Researcher: The target is an HPr domain-containing protein from Oribacterium sp. oral taxon 078, and the binder is a nanobody, numbered sequentially along its chain.

Target: MFSEKASGGTKMSTLNVMIPSAAGADDFVKKASGLPFDINLSAGSRVVDAKSILGILYLGVGKILQLTAASEELPYMKNTFSDYLV

Starting nanobody: EVQLVESGGGLVQPGGSLRLSCTTSTSLSSINTVGWYRQAPGKQRELVASISSDGGTTYADSMKGRFTISRDNARNTVFLEMNNLTTEDTAVYYCNALIKVTPTEGWEYWGQGTQVTVSS

This is the structural model for those sequences.
């Protein structure tokens, strides 16, 4: 089953999120780990798997991060991570 | 449209090394992030390493210290040097390119994958 593609690519959407604490990171990872699609967090040039607690702690809590996945998943992303959106 | 062509996969003995290459059809400087992913039989695809247009790199914890990602802008090529390989590294390795169009929207492109098999 194809995701939507234009010119051979998959459209991706990015949301700004903020994870306020280490306890928040644990909850964030539990939510991300339940998703059936690839989802990444980034801070500047550093990109980690949003499903990895160690990756999230590497990026750091208490700052704005970028959450990226396929655009078709955007409504699901917004609902799942609503407590973290900024 | 971006085309990605992986090469360098193959059969290698445990403890061995391989260097994977990913050649892009457009300038690497126009691609925000190039990543290497892998998928072993029966497992979910996982991010192995990434390199951004500014040279920033990240590595999954399980690959830290054994794998090195690098880029050659003149040849539009991103490399993954894999050392001290074990049978657990056996997988199809995929090159991935992310191009941001706006701060919130972009495009993702995948290569076809190259098989790495670590076996005695």
């Amino acid at each position: 089953m194809f995701s939507e593609k234009a010119s051979g690519g998959t459209k991706m959407s990015t949301l700004n999120v903020m994870i306020p604490s280490a306890a928040g990171a644990d909850d964030f990872v539990k939510k991300a780990s339940g998703l059936p699609f690839d989802i990444n967090l980034s801070a500047g040039s550093r990109v980690v798997d949003a499903k990895s607690i160690l990756g999230i702690l590497y990026l750091g809590v208490g700052k704005i991060l970028q959450l990226t996945a396929a655009s078709e998943e955007l409504p699901y992303m917004k609902n799942t991570f609503s407590d973290y959106l900024v | 449209e971006v085309q990605l062509v992986e090469s360098g996969g193959g059969l290698v003995q445990p403890g061995g090394s391989l260097r994977l290459s990913c050649t892009t059809s457009t300038s690497l400087s126009s691609i925000n992030t190039v990543g290497w992913y892998r998928q072993a039989p029966g497992k979910q695809r996982e991010l192995v390493a990434s390199i951004s247009s500014d040279g920033g790199t990240t590595y999954a914890d399980s690959m830290k210290g054994r794998f090195t990602i690098s880029r050659d802008n003149a040849r539009n090529t991103v490399f993954l040097e894999m050392n001290n390989l074990t049978t657990e590294d056996t997988a199809v390795y995929y090159c991935n390119a992310l191009i941001k169009v706006t701060p919130t929207e972009g495009w993702e492109y995948w290569g076809q994958g190259t098989q790495v098999t670590v076996s005695s």

Where does it sit?

Modeller: Its CDR3 pairs backbone to backbone with the target's Thr10 to Thr14 strand, while CDR2 and nearby framework cover target Ser45 to Val48. These structures and all effects on binding are computed predictions, not measurements.

Researcher: Binder Thr58 lies against target Arg46 and Val47, hydrogen-bonding to the Val47 backbone. Does T58I leave predicted binding better or worse?

Modeller: Much worse, with no reliable pose. Isoleucine keeps threonine's branching but lacks its hydroxyl, so losing that hydrogen bond is a likely cause.

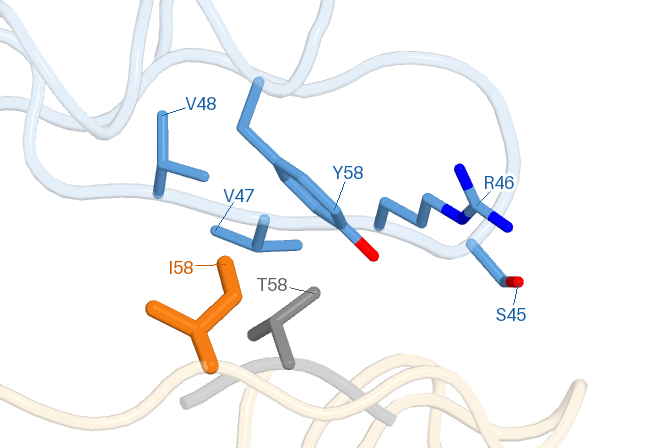
T58I near target Arg46 and Val47, with the old side chain gray, the new one orange and target residues blue. The close-ups each come from a single predicted structure, whose polar contacts are dashed; some don't hold up in repeat predictions, and the text doesn't count them.

Researcher: Binder Ser52, in CDR2, rests against target Ser45. Could S52I give a tighter predicted hold?

Modeller: No, a far looser one. The nanobody cannot be placed confidently, perhaps because a branched hydrocarbon crowds this small polar contact.

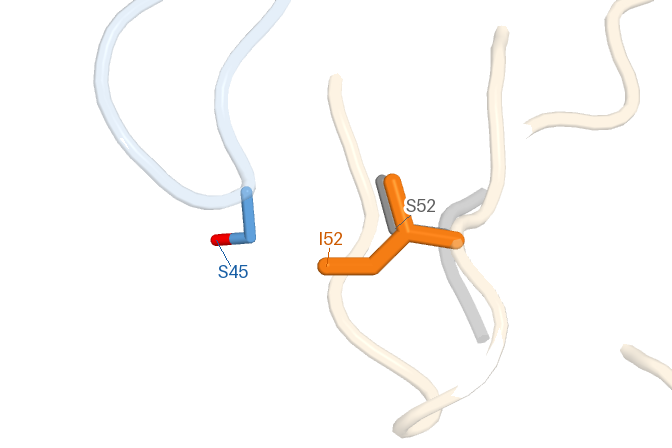
S52I beside target Ser45.

Researcher: Binder Asp54 only grazes that same serine. Does D54Y leave predicted affinity intact?

Modeller: No, it drops. The tyrosine finds no lasting partner, so it seems to give up a small polar group for nothing.

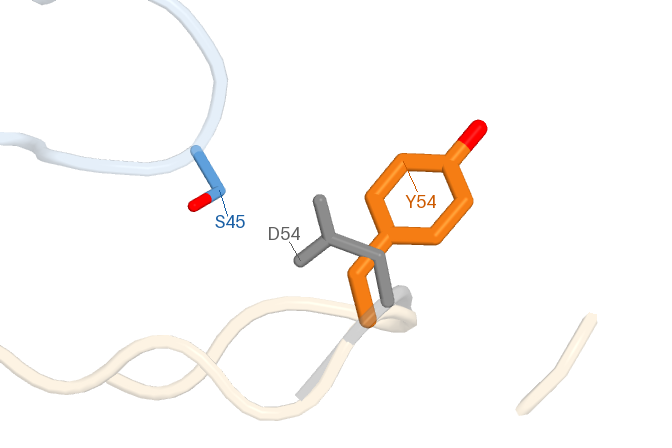
D54Y beside target Ser45.

Researcher: What would you anticipate from S52N, which keeps the binder's contact residue for target Ser45 polar?

Modeller: A steep predicted decline, without a dependable pose. Polarity alone is apparently not enough, and asparagine may simply be too big.

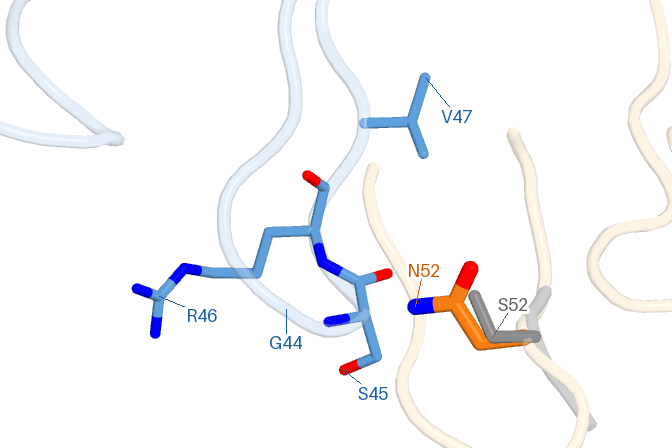
S52N laid onto the earlier design's pose, near target Gly44 to Val47.

Researcher: Binder Ser52 touches target Ser45, and Gly106 in CDR3 makes a backbone hydrogen bond with target Met12. What is S52A/G106Q likely to do to binding?

Modeller: Likely diminish it. Alanine still touches Ser45, and glutamine keeps the backbone bond while leaning on Met12. The contacts don't explain the decline, and neither substitution can be singled out.

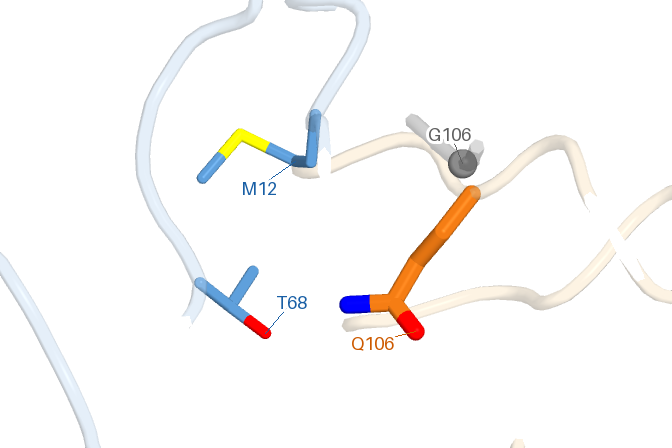
G106Q near target Met12 and Thr68.

Researcher: Is predicted binding better or worse with G106K alone, at that backbone link to target Met12?

Modeller: Far worse, and no trustworthy pose emerges. A long, charged side chain may be hard to accommodate where the strands meet.

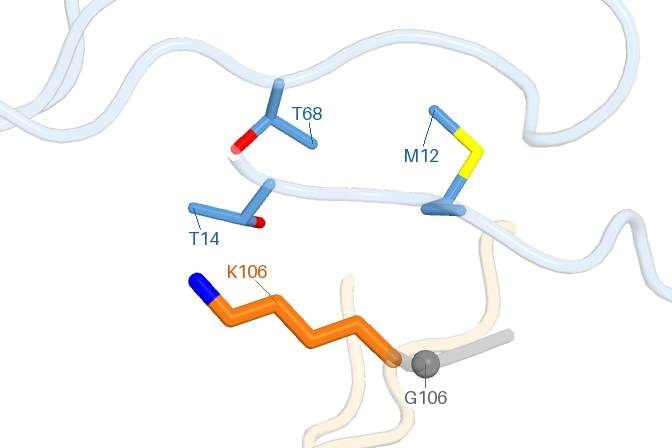
G106K near target Met12, Thr14 and Thr68.

Researcher: Could G106Y, putting a ring on the glycine paired with target Met12, tighten the modelled hold?

Modeller: No, it loosens greatly, leaving the pose uncertain. The ring may interfere with the strand pairing.

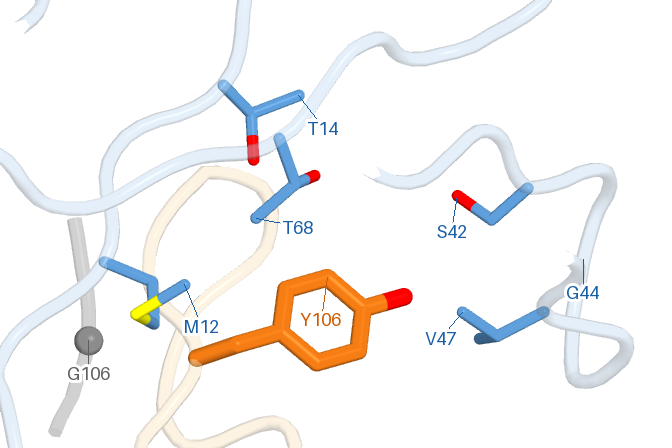
G106Y near target Met12, Thr14, Ser42 and Thr68.

Researcher: Binder Glu108 bonds backbone to backbone with target Thr10 and touches Met12, Gly106's partner. Does G106Y/E108N leave predicted affinity intact?

Modeller: No, it drops. Both residues keep their backbone bonds and touch Met12, but binder Thr104 loses its backbone bond to target Thr14. So tyrosine can fit, seemingly at the expense of the pairing further along.

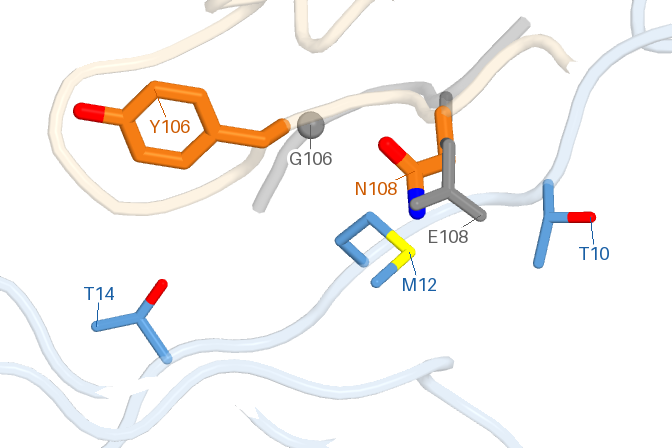
G106Y/E108N near target Thr10, Met12 and Thr14.

Researcher: What would you anticipate from G106N, a smaller side chain at the link to target Met12?

Modeller: A large predicted decline, with no convincing pose. Even modest bulk seems costly, or perhaps the loop needs glycine's backbone freedom.

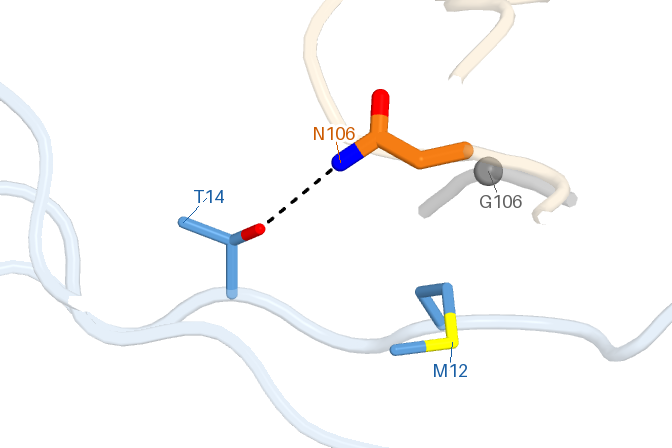
G106N near target Met12 and Thr14.

Researcher: And what is G106E likely to do to binding, with an acid opposite target Met12?

Modeller: Likely diminish it. Glutamate keeps the backbone bond and touches Met12, but again the bond from binder Thr104 to target Thr14 goes. With both charges disfavored, shape looks the likelier problem.

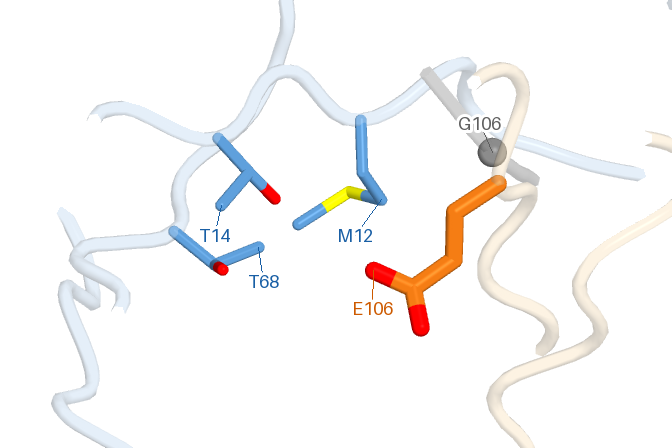
G106E near target Met12, Thr14 and Thr68.

Researcher: Binder Gly56 has no stable contact, and Thr104 has that backbone bond to target Thr14. Is G56R/T104L predicted to bind better or worse?

Modeller: Worse. Arginine reaches target Ser45, and leucine keeps the bond while resting on Thr14. Added contact doesn't ensure a gain. Arginine might be repelled by target Arg46, but either substitution could be responsible.

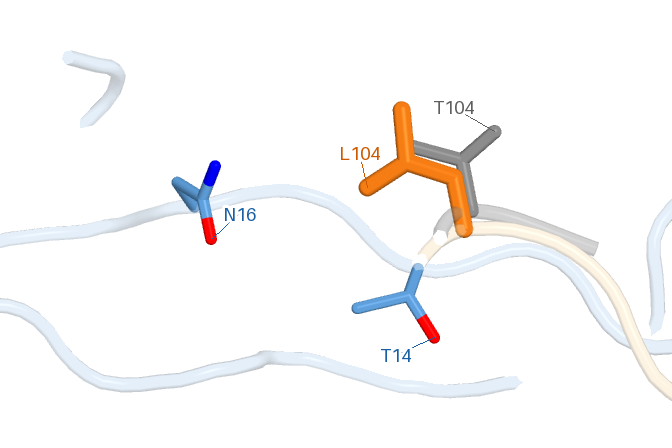
T104L near target Thr14 and Asn16.

Researcher: Could S52F, an aromatic replacing the binder serine that meets target Ser45, tighten the predicted hold?

Modeller: No, it is far looser, with no settled pose. Together with isoleucine and asparagine, this suggests there is little room.

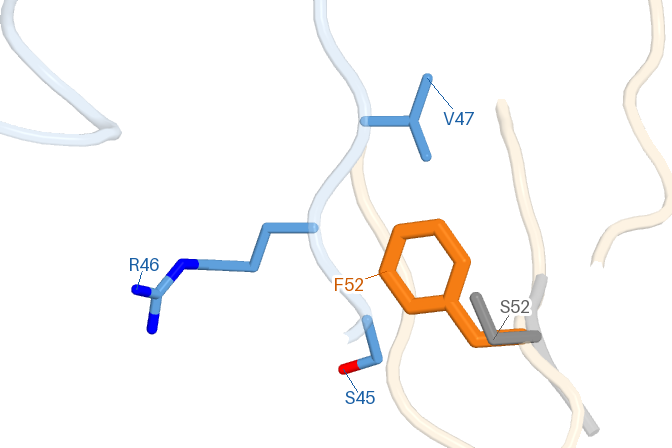
S52F laid onto the earlier design's pose, near target Ser45, Arg46 and Val47.

Researcher: Binder Lys100 in CDR3 has no steady partner, while Thr104 pairs with target Thr14. Does K100R/T104S leave predicted affinity intact?

Modeller: It actually increases, making this the best design so far. Arginine hydrogen-bonds to target Thr14 and Thr68, and serine preserves the backbone bond. Arginine's broad, donor-rich tip plausibly suits those threonines, though the substitutions' shares cannot be separated.

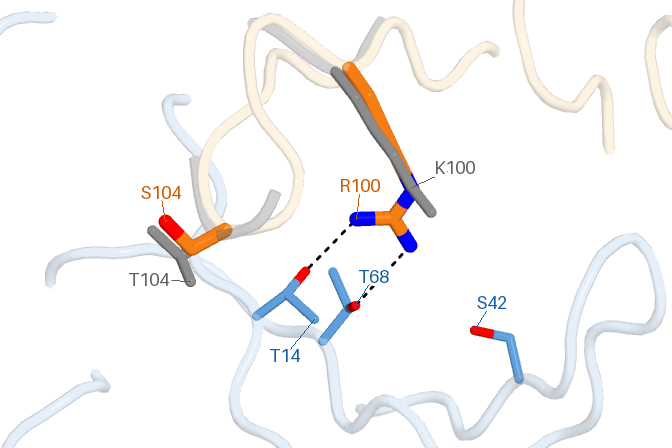
K100R/T104S near target Thr14, Ser42 and Thr68.

Researcher: Building on that, what would you anticipate from L98V/G106S? Binder Leu98 lies against target Met12, and Gly106 bonds to its backbone.

Modeller: A predicted decline. Serine keeps the backbone bond, but valine loses Met12, probably being too short. Hydrogen bonds from binder Arg100 to target Thr68 and from binder Ser52 to the target's Ser45 backbone also vanish. Either substitution may contribute.

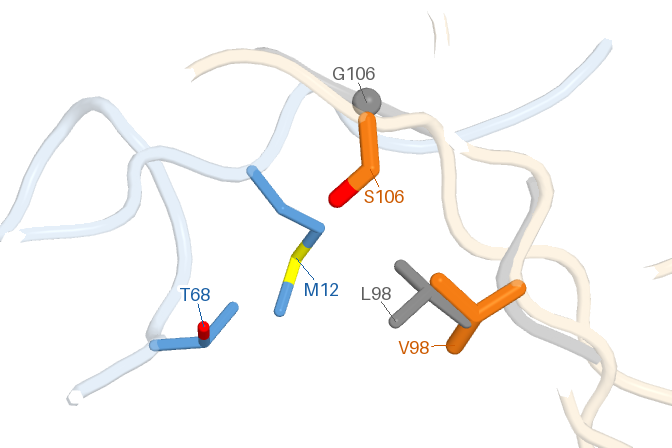
L98V/G106S near target Met12 and Thr68.

Researcher: In the best design so far, binder Ser50 brushes target Val47, and Glu105 brushes target Lys11 and Met12. What is S50D/E105D likely to do to binding?

Modeller: Likely diminish it sharply. Asp105 meets Lys11 and Asp50 still only skims Val47. Binder Gln44 and Ser52 lose their bonds to the backbones of target Leu35 and Ser45, and binder Thr58 no longer rests on Val47. A charge beside that greasy valine may unsettle the region, though Asp50 isn't tested alone.

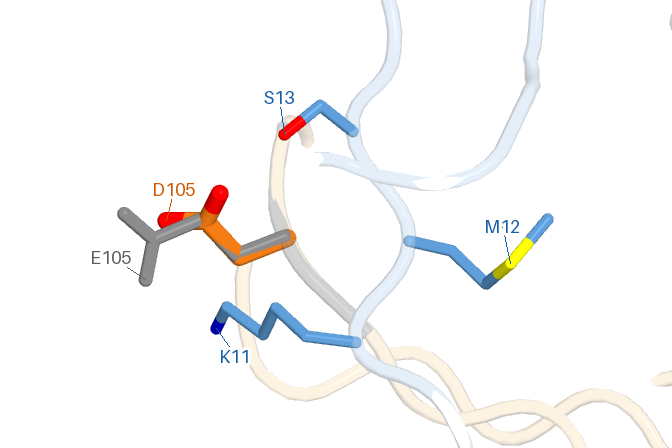
E105D near target Lys11, Met12 and Ser13.

Researcher: Binder Glu108 pairs with target Thr10 and touches Met12. Does E108M leave predicted binding better or worse than the best design so far?

Modeller: Better, so it is carried forward. Methionine keeps both contacts, and its nonpolar chain probably suits Met12 better than a carboxylate does. Elsewhere, binder Leu47 gains contact and a backbone hydrogen bond with target Asp49, and binder Ser50 bonds to the target's Val47 backbone, although binder Arg100 loses its bond to target Thr68.

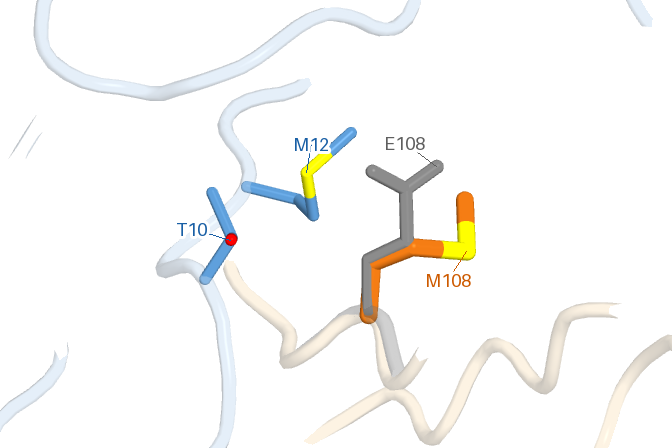
E108M near target Thr10 and Met12.

Researcher: Binder Gly56 now just grazes target Ser45. Could adding G56E give a tighter predicted hold?

Modeller: Yes, a tighter one, and it is kept. Glutamate lies against target Ser45 and Arg46 and forms a salt bridge with Arg46. Matching that positive charge is the likely benefit, consistent with the decline in the design carrying arginine here.

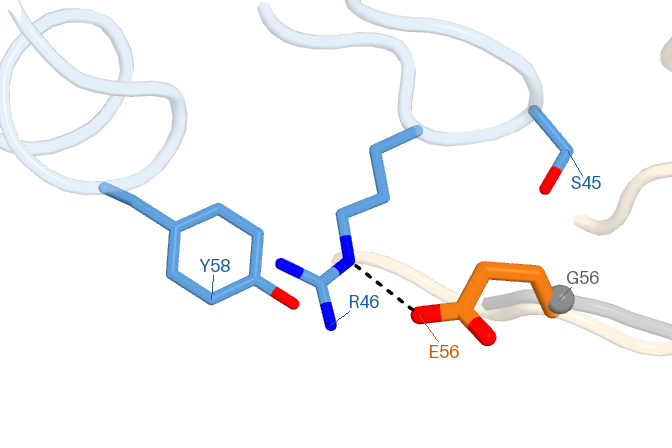
G56E near target Ser45, Arg46 and Tyr58.

Researcher: Which design comes out best overall?

Modeller: The one with G56E/K100R/T104S/E108M. It is predicted to bind far better than the start, with a confident interface in which binder Arg100 again reaches target Thr68.

Final nanobody: EVQLVESGGGLVQPGGSLRLSCTTSTSLSSINTVGWYRQAPGKQRELVASISSDGETTYADSMKGRFTISRDNARNTVFLEMNNLTTEDTAVYYCNALIRVTPSEGWMYWGQGTQVTVSS

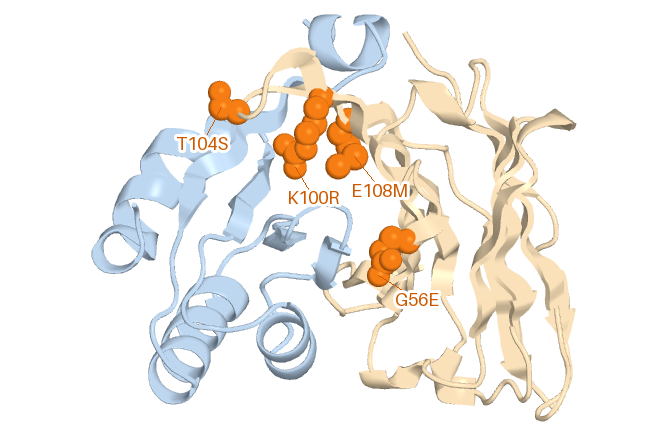
The whole final complex, with the target pale blue, the binder pale orange and side chains differing from the start as orange spheres.

Researcher: What does this target want from a binder?

Modeller: The predictions favor unbroken backbone pairing of binder positions 104, 106 and 108 with target Thr14, Met12 and Thr10, with glycine at 106. Target Met12 suits nonpolar neighbors, Leu98 and Met108, while binder Arg100, introduced together with Ser104, supplies hydrogen bonds to target Thr14 and Thr68.

Along target Ser45 to Val47, they favor small polar binder residues, Ser50, Ser52, Asp54 and Thr58, plus glutamate at 56 facing target Arg46. Other binder contacts persist but are never varied: Trp107 and Tyr109 cover target Gly8 to Lys11, Tyr37 bonds to target Asn40, and Arg45 forms a salt bridge with target Asp38.

The predictions disfavor enlarging binder Ser52, replacing Gly106, putting tyrosine at 54 or trading Thr58's hydroxyl for hydrocarbon. Shortening Leu98, or placing aspartate at 50 or arginine at 56, also looks risky, though that evidence comes only from paired substitutions.